Q: The target is a thioredoxin-like [2Fe-2S] ferredoxin from the Terrabacteria group.

Target sequence: MKVTVCIGSSCHLKGSRQVVEQLQYLIAEEKLGDKIKLGGTFCMGKCQQGVCVTVDDVFYSVTPETVGEFFEKEIKQKV

Starting minibinder: GPNLPFYFKVDEEKFKKQMKIVRDVFAKYGYEDEFERSFKKFIKVYKKMKKEDSSEDSNELFRLWEEMVDKMELIWKENAN

A model of the two together, with the target as the first chain:
Amino acid sequence: MKVTVCIGSSCHLKGSRQVVEQLQYLIAEEKLGDKIKLGGTFCMGKCQQGVCVTVDDVFYSVTPETVGEFFEKEIKQKV
Amino acid sequence: GPNLPFYFKVDEEKFKKQMKIVRDVFAKYGYEDEFERSFKKFIKVYKKMKKEDSSEDSNELFRLWEEMVDKMELIWKENAN
């Protein structure tokens, strides 16, 4: 499973650092590091709401406040 | 906690655009030398990461990028009316 977070300047202002840090923590806590490839890329600023995240090329808009629920629903259940 | 691998996925066109945004803010407010120092550090680690594909280098690139954007935001906030 490939999870990619936008770390461009626009998404940085929206909390991409916090999203990455929480995903790193959750992946480690659940011991899924061998199943999930977490990375970052630059975004062209197409996302208007929250931090841009893709899971196997499927797009999601995520915030630091929603990333825990997002991980459970779209990553952990599907890994 | 453990240092999980963080893979820095670089698209050359998006990378150039992002660095131009950051450079232009630094240059506008007289911080060109600080940008050039930060950019040199980033490029050195980026070239090493591409050659060696190291998770440690990818984590360092992410940290350096965040530092540059944090500085850009501070410069912008202090000088924009």

A: Every structure and binding effect described here is predicted by computation, not measured.

Q: What does P5I do in the binder's N-terminal loop?

A: Predicted affinity is about the same. Proline only grazes target L38, and isoleucine only grazes L38 and G39, so the larger side chain seems to find little to grip. The starting design remains the running best.

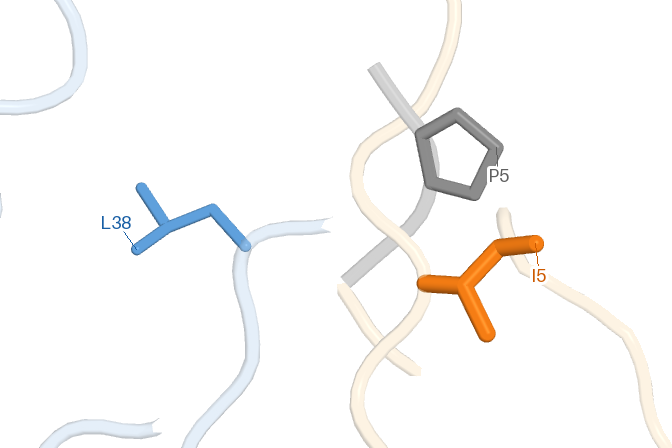
P5I near target L38, with the old binder laid onto the new pose, the old side chain gray, the new one orange and target residues blue. Only one of the repeated predictions is pictured each time, with dashes for its possible hydrogen bonds; the text goes by what most predictions agree on, which may be fewer bonds.

Q: And D70E, in the binder's third helix?

A: This variant is predicted to bind about as tightly, and is not kept. Glutamate preserves the salt bridge with target R17 but loses the hydrogen bond to target H12. Binder E73 now bonds to that histidine, which may compensate.

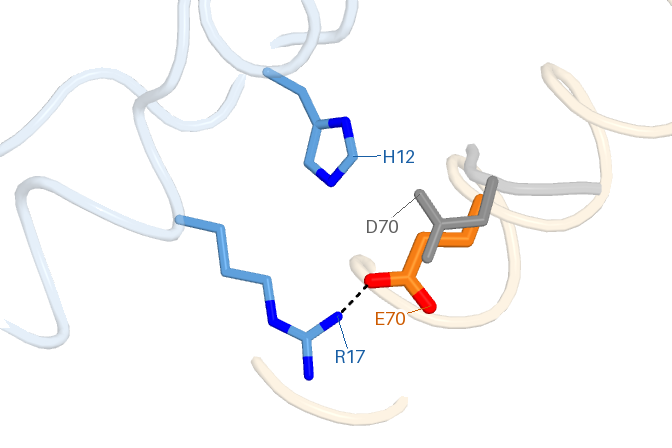
D70E with target H12 and R17.

Q: What about F15L, in the first helix?

A: Predicted affinity is higher, making this the running best. Both side chains rest against target F42. With leucine, binder Q18 gains contact with target M44, while binder F8 loses contact with F42. A smaller hydrophobic residue may fit more comfortably beside the target's ring, though the contacts alone don't establish that.

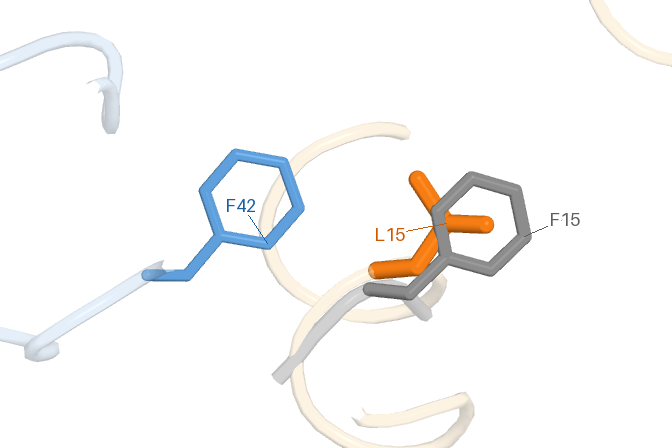
F15L beside target F42.

Q: With L15 in place, how does Q18E fare in the same helix?

A: It makes little difference to predicted affinity, so Q18 stays. Glutamate has nearly the shape of glutamine, and keeps both the packing against target G8 and F42 and the hydrogen bonds to the backbone and side chain of target S9. Packing against target M44 is lost, while binder K14 gains a hydrogen bond to the backbone of target C43.

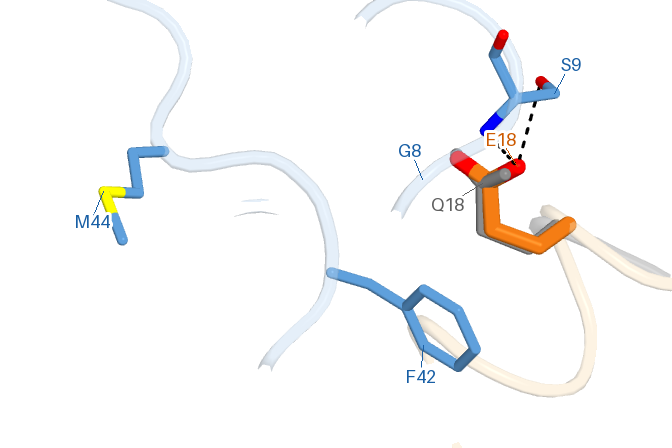
Q18E with target G8, S9, F42 and M44.

Q: Back in the loop, what happens with F6W?

A: The variant is predicted to bind more weakly and is set aside. Binder F6 lies against target I7, V20, L38, G39 and G40. Tryptophan keeps most of these partners but loses I7, and new contacts from neighboring binder Y7 apparently don't compensate. The larger ring probably matches this patch less well.

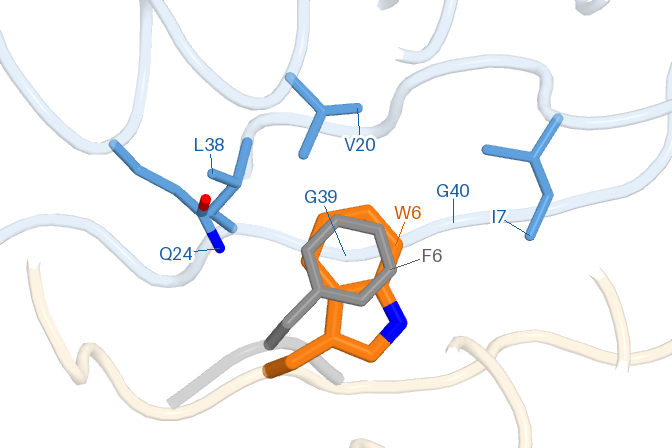
F6W among target I7, V20, Q24, L38, G39 and G40.

Q: And a small polar residue there, F6S?

A: Predicted affinity is lower, so F6 stays. Serine gives up the ring's hydrophobic packing. It forms a backbone hydrogen bond with target L38, but binder Y7 loses its own bond to that residue, and binder L4 loses contact with target I27. Uncovering the nonpolar patch is the likely cost.

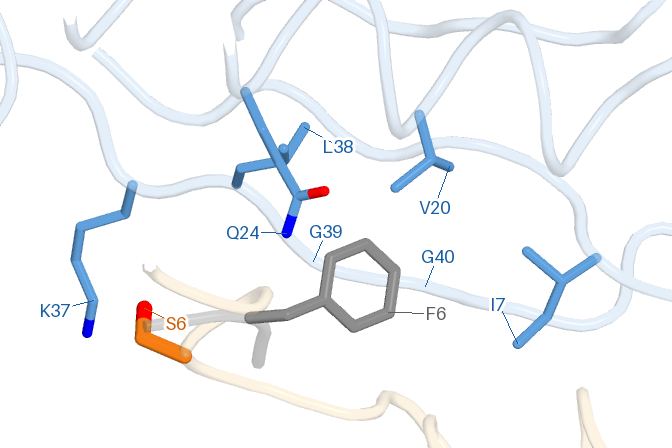
F6S among target I7, V20, Q24 and K37 through G40.

Q: What does F6P do?

A: It is predicted to bind far more weakly and is dropped. No reliable bound structure emerges, so there are no new contacts to inspect. Proline removes the aromatic ring and constrains the backbone, which could disturb the adjacent pairing with the target's strand.

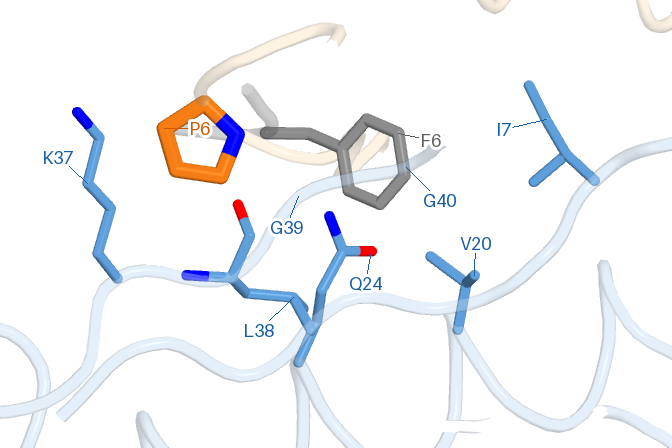
The site of F6P, with target I7, V20, Q24 and K37 through G40.

Q: How about Q18S together with E73K?

A: Predicted affinity is far lower, and neither mutation is kept. The binder cannot be placed with confidence. Serine may be too short to reach target S9 as Q18 does. In the third helix, E73K reverses the charge of a residue that touches target L13. Either mutation, or both, could be responsible.

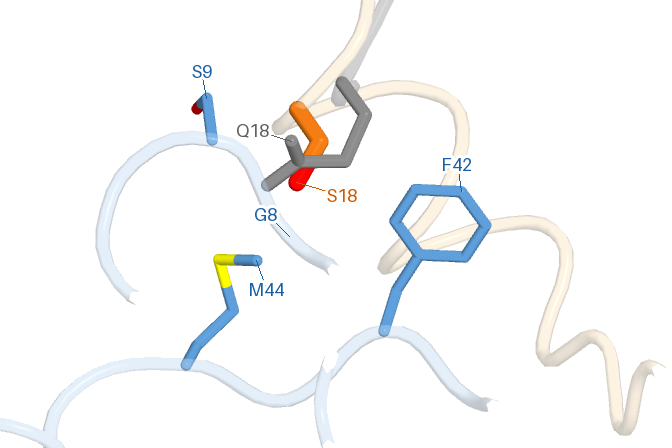
The site of Q18S, with target G8, S9, F42 and M44.

Q: What comes of L15S?

A: This variant is predicted to bind more weakly, so leucine stays. Serine still touches target F42, and binder F8 regains contact with that ring. A small polar side chain offers much less hydrophobic surface than leucine, however, which plausibly explains the loss.

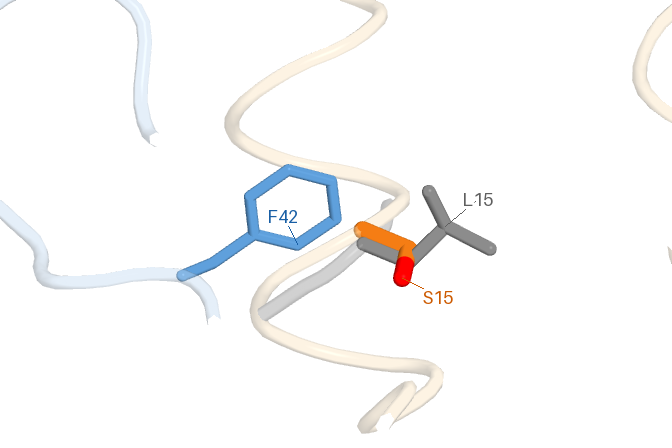
L15S beside target F42.

Q: And Y7E combined with Q18E?

A: Predicted affinity is essentially unchanged, and the running best still carries only F15L. In the binder's loop, E7 loses tyrosine's packing against target K37 but keeps the backbone hydrogen bonds with target L38 and G40. Binder E18 again preserves the bonds to target S9. This suggests that position 7 contributes mainly through its backbone.

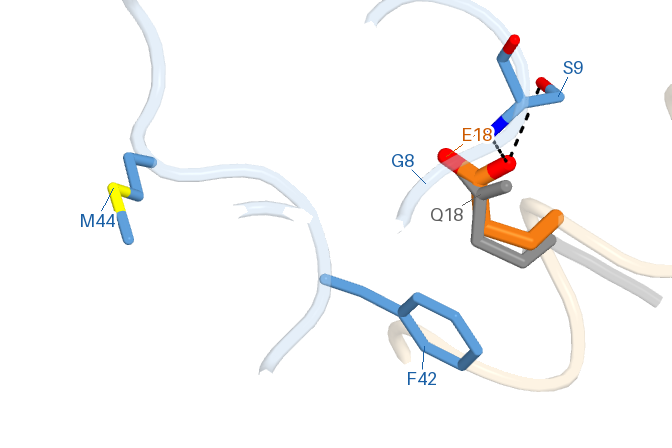
Q18E, one mutation of the pair, with target G8, S9, F42 and M44.

Q: What does F62Y do in the third helix?

A: It is predicted to bind more tightly, and joins F15L in the running best. Tyrosine sits against target I7 and V20 just as phenylalanine does. Its hydroxyl shows no new hydrogen bond to the target, and binder E66 loses its salt bridge with target R17, so the contacts don't explain the gain.

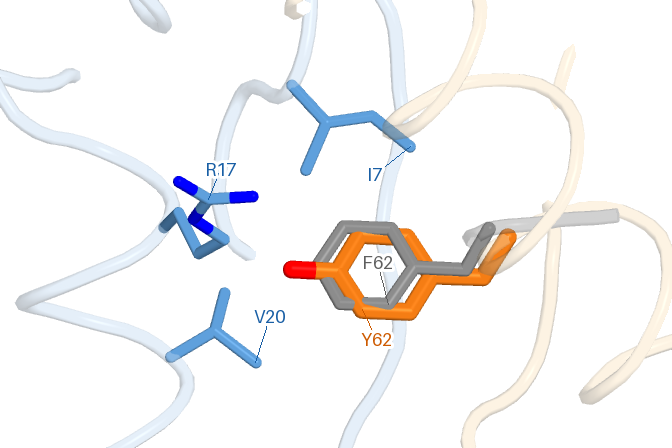
F62Y with target I7, R17 and V20.

Q: What about P5V and F8V, both in the loop?

A: Predicted affinity is higher, and both are carried forward. Binder V5, like proline, merely brushes target L38. Binder V8 keeps the contact with target I7 and adds target F42, while binder V10 loses its contact with F42. Valine is compact and favors extended backbones, so it may suit this stretch beside the target's strand, but this variant cannot separate the two mutations.

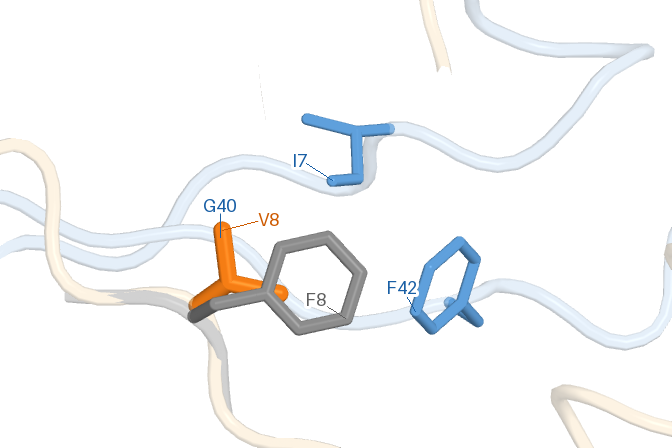
F8V with target I7, G40 and F42.

Q: How does the combination of K14W and W65V fare?

A: The variant is predicted to bind far more weakly and is discarded, with no dependable model of its complex. In the running best, K14 in the first helix touches target F42. W65 in the third helix covers target I7, G8 and F42 and hydrogen bonds to the I7 backbone. Valine's side chain cannot supply that bond or that breadth, and tryptophan at 14 might crowd F42, but their shares of the loss are unknown.

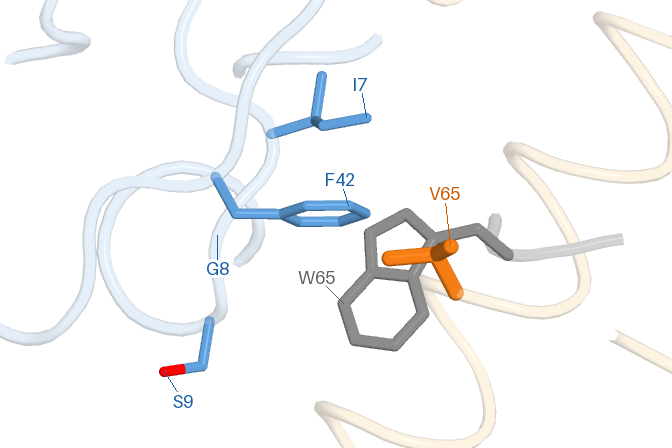
The site of W65V, with target I7, G8, S9 and F42.

Q: And V8F with Q18E?

A: Predicted affinity is lower, so the running best stands. Binder F8 touches target I7 and F42 as valine does, and binder E18 keeps glutamine's partners, so the contacts offer no clear cause. Since Q18E is neutral in an earlier background, the bulkier residue at 8 is the likelier reason.

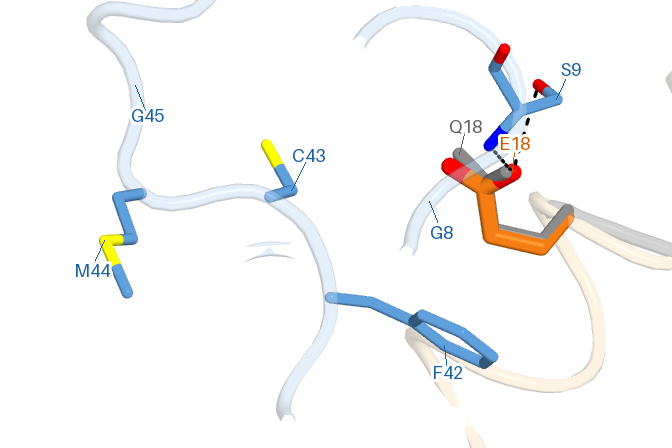
Q18E, paired here with V8F, beside target G8, S9 and F42 through G45.

Q: What happens with Y7E and L15M?

A: Together they are predicted to bind more weakly, and neither is kept. Binder E7 retains its backbone bonds but loses target K37, and binder L4 loses target I27. Binder M15 still touches target F42. The earlier tolerance of Y7E alongside Q18E hints that flexible methionine fits less well than leucine, though neither mutation is isolated.

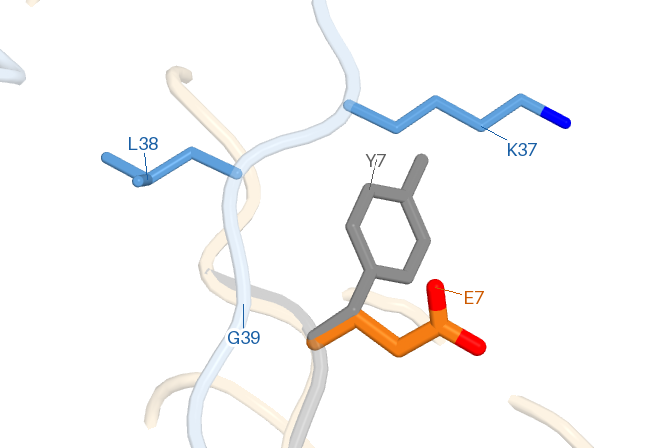
Y7E with target K37, L38 and G39.

Q: What does Q18E alone do in the present running best?

A: Predicted affinity holds about level, and Q18 stays. Either residue lies against target G8 and F42 and hydrogen bonds to target S9. This variant differs from the V8F and Q18E pair only at position 8, which supports a preference for valine there.

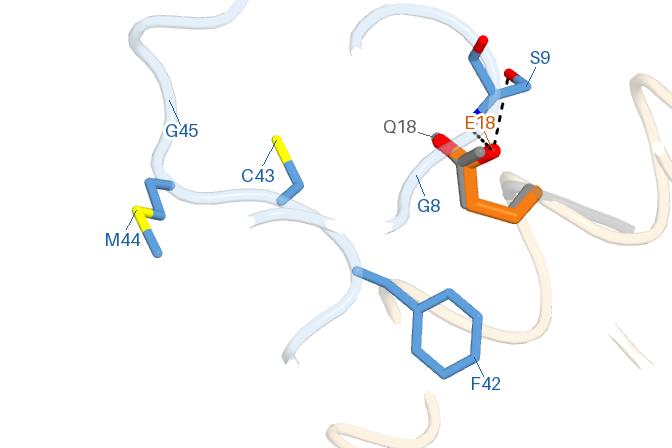
Q18E with target G8, S9 and F42 through G45.

Q: And P2V with L15R?

A: Predicted affinity is far lower, so both are left out. In the binder's loop, P2 rests against target Q24, which valine scarcely reaches. Binder R15 still contacts target F42, but brings a charge to a hydrophobic contact, where shedding water may be costly. Both mutations could contribute.

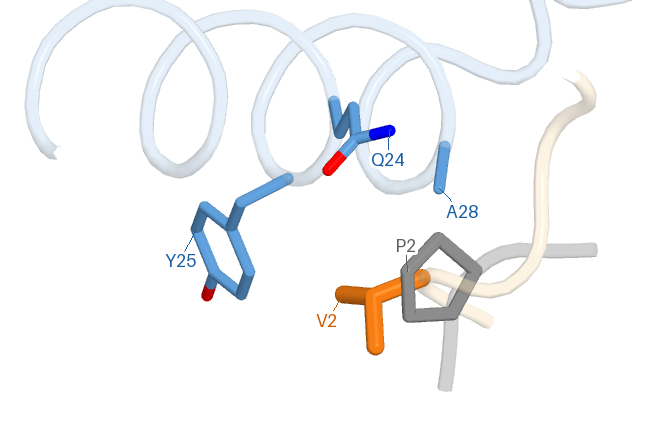
P2V with target Q24, Y25 and A28.

Q: Which design is best overall?

A: It carries P5V, F8V, F15L and F62Y. It is predicted to bind far more tightly than the start, and its interface is modelled with confidence.

Final sequence: GPNLVFYVKVDEEKLKKQMKIVRDVFAKYGYEDEFERSFKKFIKVYKKMKKEDSSEDSNELYRLWEEMVDKMELIWKENAN

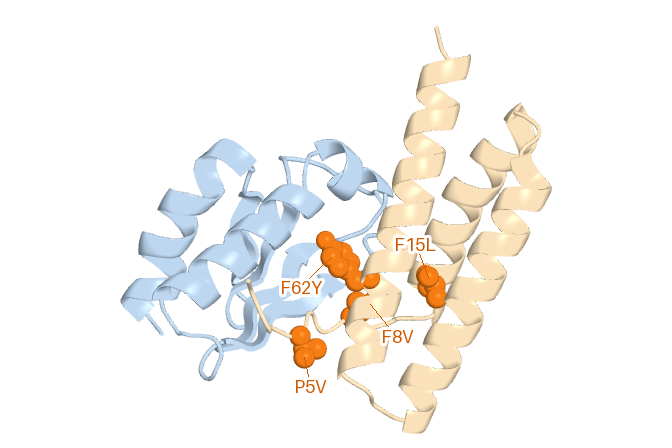
The whole final complex, with the target pale blue, the binder pale orange and side chains that differ from the start as orange spheres.

Q: So what does this target want from a binder?

A: The predictions favor a loop that pairs with the target's strand at L38 and G40 through the backbone of binder positions 7 and 9. Position 6 does best with phenylalanine, covering target I7, V20 and L38 through G40. Around target F42, they favor moderately sized, branched hydrophobic residues, with valine at binder position 8 and leucine at 15 both preferred to phenylalanine. Position 18 can be glutamine or glutamate, either of which hydrogen bonds to target S9.

In the third helix, tyrosine is favored over phenylalanine at 62, against target I7 and V20. The best design also keeps W65 over target I7, G8 and F42, and an acidic residue at 70 facing target R17.

The predictions argue against tryptophan, serine and especially proline at binder position 6, and against serine at 15. Predicted affinity is also lower for Y7E with L15M, and far lower for Q18S with E73K, K14W with W65V, and P2V with L15R, though those warnings apply to each pair as a whole.